# A minibinder on the strand surface of an Enterococcus cupin

The surface that the binder covered on this Enterococcus cupin was built from β-strands and their flanking loops. One strand offered its backbone for hydrogen bonding, and beside it lay a patch of leucine and aromatic side chains bordered by charged residues.

Target sequence: MNKRKPKIVKQNEALSLKKENGTEVDYFLFDKFEVHTNIIPAGCVQDWHSHQAIEEIIVVNEGTLLLEWFENTIVKENVGIGEIIRMNNSIHRLSNQGSLDAKCLIFRFVSPADSQSDIIKNDKKVYSDEEVQGFLSK

Starting design, a minibinder of 66 residues: WRIRITFEDVAAIMAEMSPAVRRLLRRRAPFAQGDNDQVARLIWLYQQGEDVELPPSLEAVLERNA

A model of the two together, with the target as the first chain:
Amino acid sequence: MNKRKPKIVKQNEALSLKKENGTEVDYFLFDKFEVHTNIIPAGCVQDWHSHQAIEEIIVVNEGTLLLEWFENTIVKENVGIGEIIRMNNSIHRLSNQGSLDAKCLIFRFVSPADSQSDIIKNDKKVYSDEEVQGFLSK
Amino acid sequence: WRIRITFEDVAAIMAEMSPAVRRLLRRRAPFAQGDNDQVARLIWLYQQGEDVELPPSLEAVLERNA
Repeated sequence: MNKRKPKIVKQNEALSLKKENGTEVDYFLFDKFEVHTNIIPAGCVQDWHSHQAIEEIIVVNEGTLLLEWFENTIVKENVGIGEIIRMNNSIHRLSNQGSLDAKCLIFRFVSPADSQSDIIKNDKKVYSDEEVQGFLSK
Repeated sequence: WRIRITFEDVAAIMAEMSPAVRRLLRRRAPFAQGDNDQVARLIWLYQQGEDVELPPSLEAVLERNA
């Protein structure tokens, strides 16, 4: 018997929080990382912020978000559907300059100190249908 | 049941948190860097079966959404 199984968290089981700026956040929480979904109303401008240790990856699912970040000056970039942002601990903010809701998926986690590329490259084990059926017979 | 809260619920819950609950969150929820995220983690810990002293406003939220 395999002791590891997938965990499915349905949207109707996630905590929903409406922020003062009107953004709706669904929280999909796990012990070592978090997934959020945001619905960002038209015209919403989020606060400038940075994360000191947390990686934040954002995927735009609907609409367009304006990403602003500070280097030596404020740089701006529109981010559209299917595009991915790695915040990389930048000083940044997001805004919805469009006329419709924007939707994004946000992953938050603490990155390992060392590269994991060798593990990732070699981690996969593939099983044939026949092998999996063999597990049932014990 | 989906739990729905607002920023007003978060403010009430944060004001009612005991020192013990605040220490628990600092230990168990290093990702929770703001009031919203802290309340979300507190609810999550409760749902996982942790023995959590619930602020009264959080008890009201749970009953409202039951």

Binder strand 1 paired with target S16 and K18, while binder helix 3 lay across target L15, L17, Y27 and L29. Each round made one mutation in the working design, the best design up to that point. All structures and binding effects described here were computed, and none was measured.

## Round 1: F31S

The binder loop mutation F31S weakened predicted binding. The phenylalanine had rested against target K32, F33, E34, I54, F109 and V110, whereas serine only grazed I54. Binder Q33 also lost its hydrogen bond to target H51. A small polar side chain probably could not replace the surface buried by the ring.

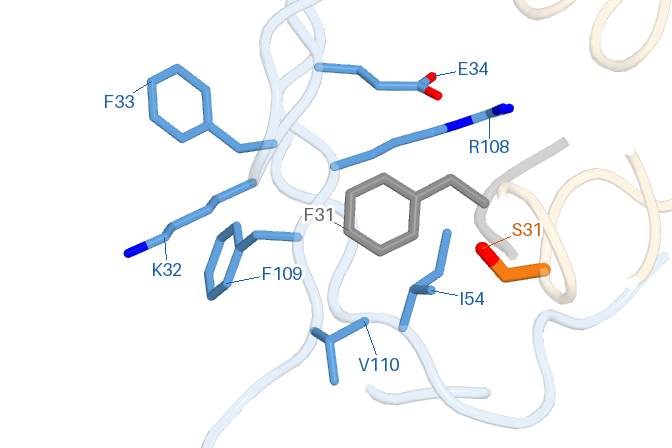
F31S is shown with the old side chain in gray, the new one in orange and target residues, including K32, I54 and V110, in blue. In every panel, a dashed line is a polar contact in that particular model; the description keeps to bonds found in a majority of the models.

## Round 2: R2P

Predicted affinity was lower with R2P, in the loop before binder strand 1. Arginine had formed a backbone hydrogen bond with target N12, a hydrogen bond to the backbone of A14 and a salt bridge with D26. Proline merely leaned on N12. It has no hydrogen-bond donor, and leaving this position without any polar link may have been the cost.

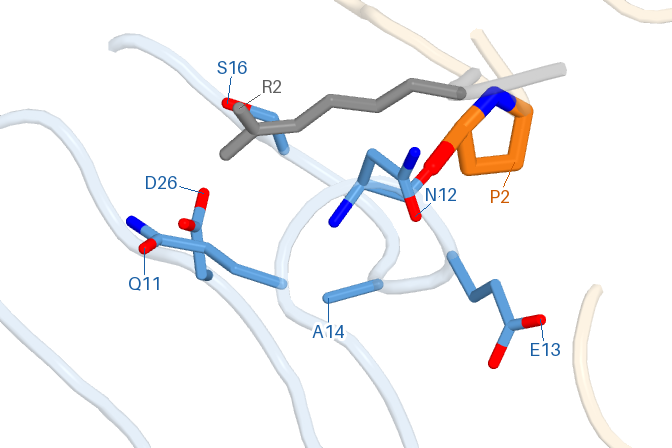
R2P is shown beside target N12, A14 and D26.

## Round 3: W44F

W44F, in binder helix 3, gave weaker predicted binding. Tryptophan had covered target L29, F30 and D31 and donated a hydrogen bond to the L29 backbone. Phenylalanine still touched L29 and F30 but lost the rest, which suggested that the indole's size, its NH group or both were useful.

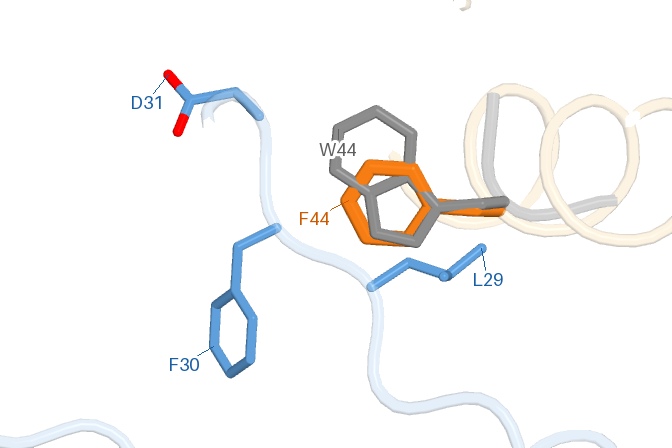
W44F is shown with target L29, F30 and D31.

## Round 4: A40W

With A40W in binder helix 3, predicted affinity fell sharply. Alanine had sat against target Y27, and the tryptophan could not be placed reliably, so its contacts were unknown. A plausible reading was that the helix approached the target too closely here to admit a large ring.

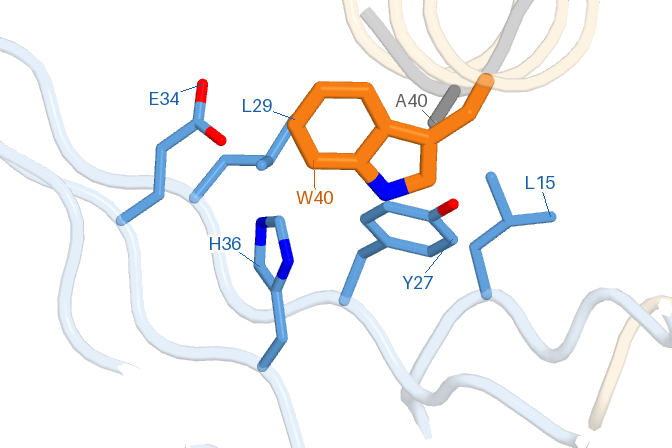
A40W is shown near target L15, Y27 and L29.

## Round 5: F7R

F7R, in binder helix 1, made predicted binding much weaker. Phenylalanine had touched target K19 and E20 and shared a backbone hydrogen bond with K18. Arginine contacted only E20, with which it formed a salt bridge. Binder I5 also lost its backbone bond to target K18, and binder V10 left target L17. Frayed strand pairing may have outweighed both the new charge pair and a new hydrogen bond from binder R2 to target S16.

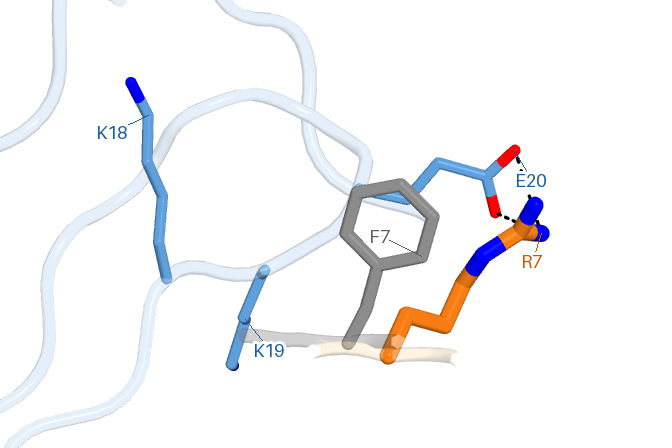
F7R is shown alongside target K18, K19 and E20.

## Round 6: R41I

Predicted affinity was far lower after R41I in binder helix 3. Arginine had lain against target L29 and E34, hydrogen-bonded to the F30 backbone and formed a salt bridge with E34. Isoleucine scarcely reached L29 or E34, and binder F7 and F31 lost some packing too. The site seemed to call for a long side chain with a positive, hydrogen-bonding tip.

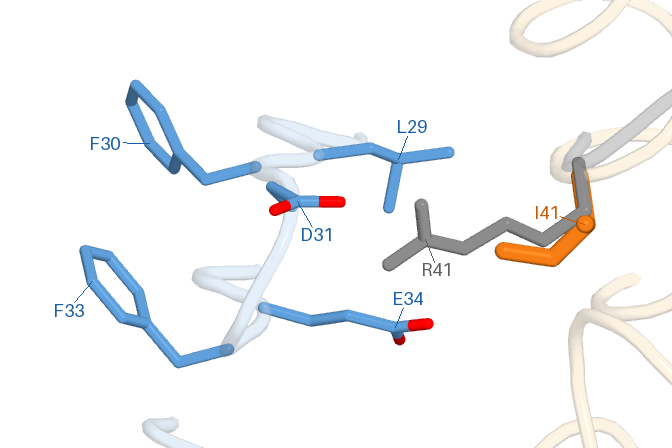
R41I is shown with target L29, F30 and E34.

## Round 7: R2H

R2H left predicted binding about the same and was not kept. Histidine stayed against target N12 and hydrogen-bonded to S16, giving up the bonds to N12 and A14 and the salt bridge with D26. That salt bridge therefore appeared dispensable. Set beside proline, histidine suggested that this binder loop could accept different polar contacts, provided it kept some.

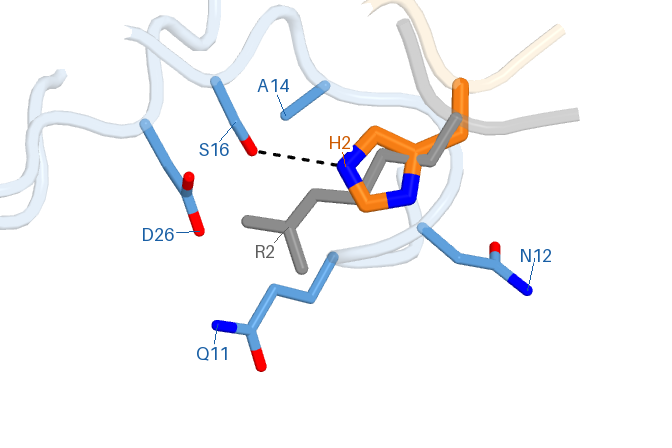
R2H is shown near target N12, S16 and D26.

## Round 8: R4G

R4G, in binder strand 1, lowered predicted affinity. Neither residue did more than brush target S16, so direct contact did not explain the result. Nearby, binder F7 lost its links to target K18 and K19, and binder V10 lost target L17, although binder R2 gained contact with target S16. Glycine's flexibility may have loosened the strand and the segment after it.

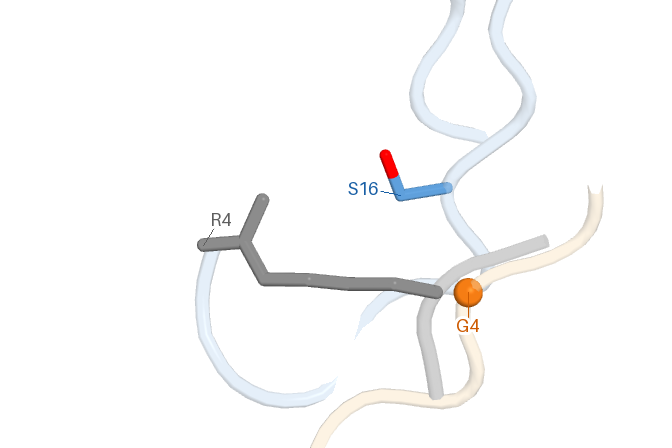
R4G is shown next to target S16.

## Round 9: F7I

Predicted binding was weaker with F7I. Isoleucine preserved the packing against target K19 and E20 but not the backbone bond to K18. As with arginine, binder I5 lost its own bond to target K18 and binder V10 parted from target L17. The repeated pattern again pointed to disturbed strand pairing.

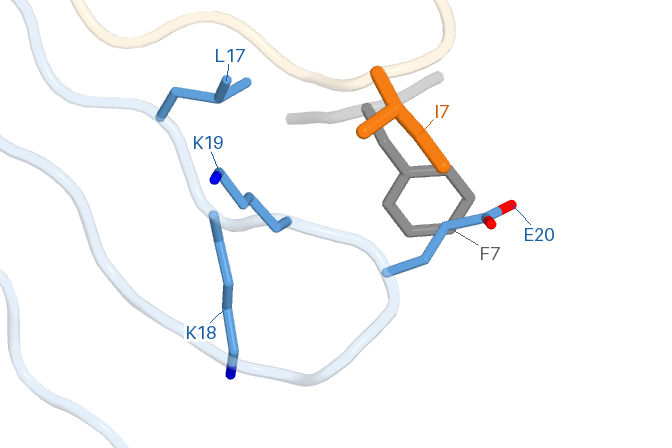
F7I is shown with target K18, K19 and E20.

## Round 10: I3L

I3L, in binder strand 1, left predicted affinity essentially unchanged. Leucine, like isoleucine, touched target L15 and paired through its backbone with S16, so either aliphatic shape seemed adequate. Binder F31 lost target F33 and binder Q33 lost its bond to target H51, without evident cost. The starting sequence remained the working design.

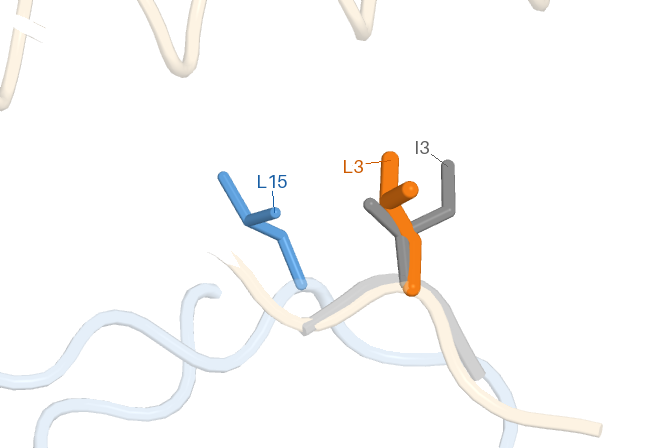
I3L is shown beside target L15.

## Round 11: I5W

I5W, also in binder strand 1, strengthened predicted binding and was carried forward. Tryptophan retained the packing against target L15 and L17 and the backbone bonds with S16 and K18, and it spread onto S16 and Y27. Binder R2 gained a hydrogen bond to target S16, while binder V10 lost target L17. The broad indole probably covered the hydrophobic patch more fully while leaving the strands paired.

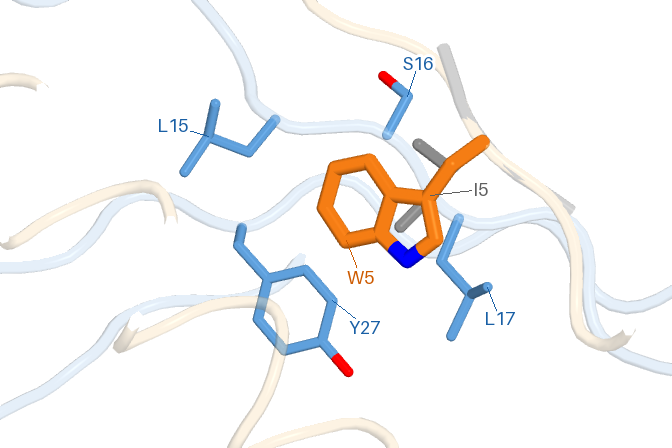
I5W is shown with target L15, S16, L17 and Y27.

## Round 12: F7E

Predicted affinity rose with F7E, which joined I5W in the working design. Glutamate still lay against target K19 and E20, and it traded the backbone bond with K18 for a hydrogen bond to the E20 backbone. That bond may have outweighed repulsion from the nearby E20 carboxylate. Unlike in the F7R and F7I rounds, binder position 5 stayed paired with target K18, although it was now tryptophan, which complicated the comparison.

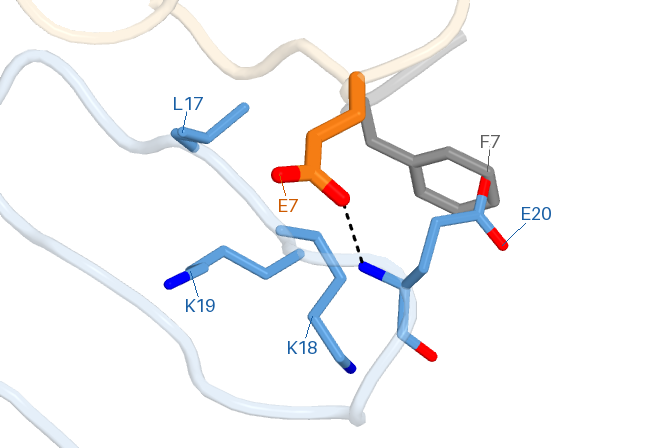
F7E is shown alongside target K18, K19 and E20.

## Round 13: N36D

N36D, in binder helix 3, led to weaker predicted binding. Both residues rested on target L17, and the only other change was added packing between binder Q33 and target H51, so the contacts offered no clear explanation. Partly burying a charge against a leucine may have been unfavorable.

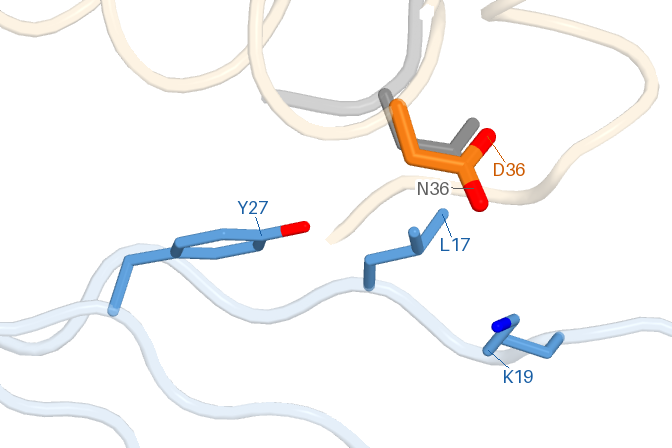
N36D is shown near target L17, K19 and Y27.

## Round 14: W44I

Predicted binding became far weaker with W44I. Isoleucine touched target L15 but abandoned L29, F30 and D31, along with the hydrogen bond to the L29 backbone. Binder W1 gained a backbone bond with target N12, and binder I3 lost one with target A14. The large penalty probably reflected leaving tryptophan's site altogether, which phenylalanine had not done.

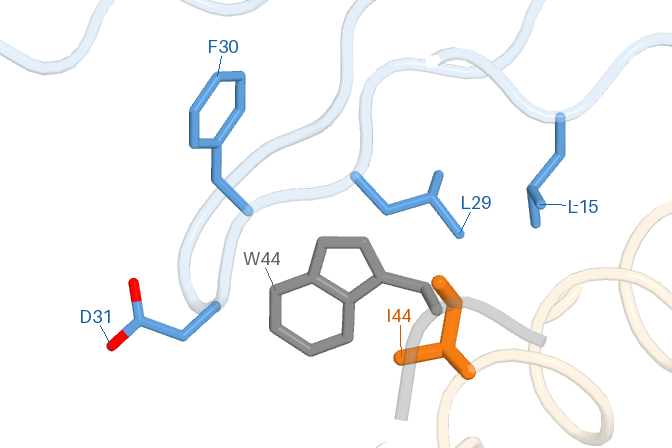
W44I is shown with target L15, L29, F30 and D31.

## Round 15: I43M

I43M, in binder helix 3, greatly lowered predicted affinity. Methionine touched target L15 just as isoleucine had, and binder R2 gained packing against target S16, which left the drop unexplained. The branched, less flexible isoleucine may simply have fitted more snugly.

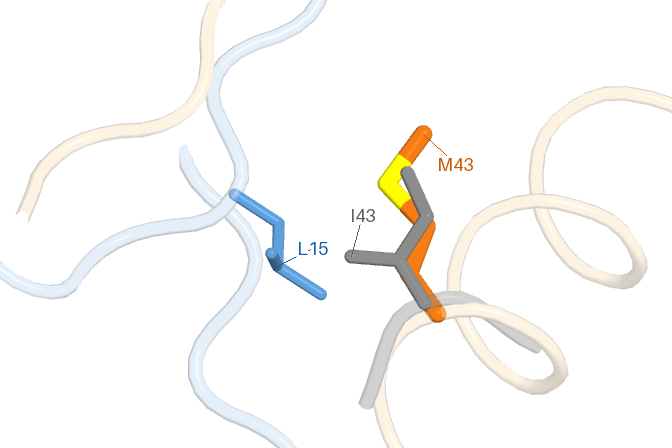
I43M is shown next to target L15.

## Round 16: W44Y

W44Y reduced predicted affinity. Tyrosine kept contact with target L29 but not F30 or D31, and its hydroxyl did not replace the bond to the L29 backbone. Like phenylalanine, it cost less than isoleucine, suggesting that a smaller aromatic ring could do part of tryptophan's job.

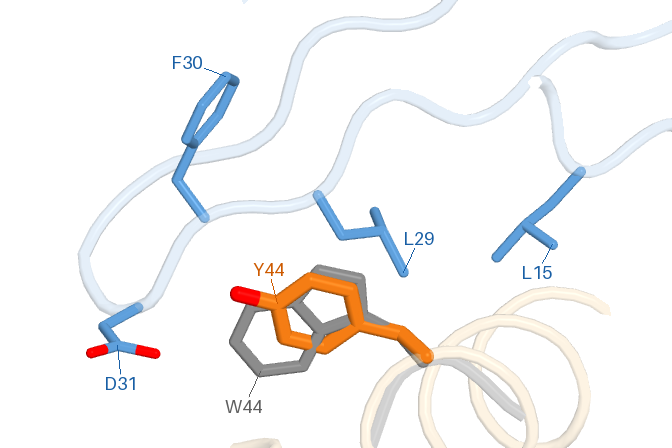
W44Y is shown beside target L29, F30 and D31.

## Round 17: W5V

After W5V, predicted binding was much weaker. Valine reached target L15 and L17 but lost the packing against S16 and Y27 and the backbone bond with K18. Binder I3 also lost its backbone bond to target A14. The order of tryptophan, isoleucine and valine suggested that broad coverage mattered here and helped hold the strands together.

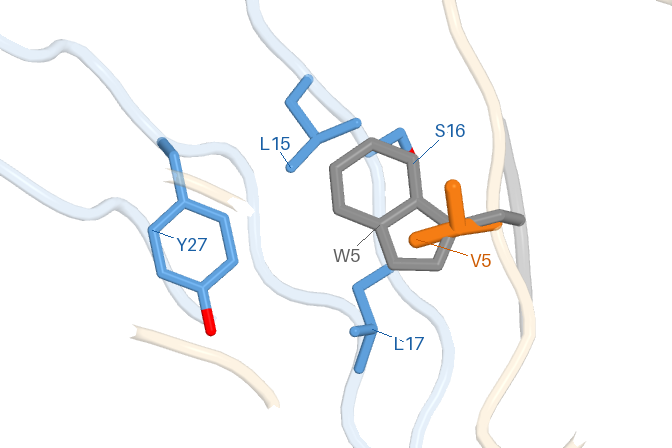
W5V is shown with target L15, S16, L17 and Y27.

## The final design: I5W and F7E

The best design overall carried I5W and F7E. Its predicted binding was far stronger than that of the starting design, and its interface was modelled with confidence.

Final sequence: WRIRWTEEDVAAIMAEMSPAVRRLLRRRAPFAQGDNDQVARLIWLYQQGEDVELPPSLEAVLERNA

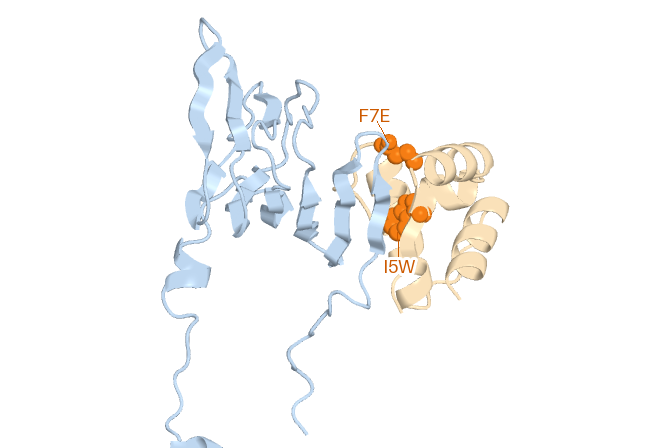
The whole final complex is shown with the target in pale blue, the binder in pale orange and the side chains changed by I5W and F7E as orange spheres.

## What this target wanted from a binder

The predictions favored a binder strand paired with the target backbone at A14, S16 and K18. Along that strand, they preferred tryptophan at position 5, spanning target L15, L17 and Y27, and accepted isoleucine or leucine at position 3. Arginine or histidine served at binder position 2. With W5 in place, binder position 7 did better as a glutamate bonded to the target E20 backbone, a choice that charge matching alone would have missed.

On binder helix 3, the favored residues were a neutral asparagine at 36, a small alanine at 40, an arginine at 41 reaching target E34, an isoleucine at 43 against target L15 and a tryptophan at 44 bonded to the target L29 backbone. In the binder loop, phenylalanine was preferred to serine at 31. Binder Q33 bonded to target H51, and binder D37 to target Y27 and R108, but neither was varied.

The largest predicted losses came from bulk at binder position 40, valine at 5, arginine at 7, isoleucine at 41 or 44, and methionine at 43. The predictions also disfavored proline at 2, glycine at 4, isoleucine at 7, aspartate at 36 and smaller aromatic rings at 44.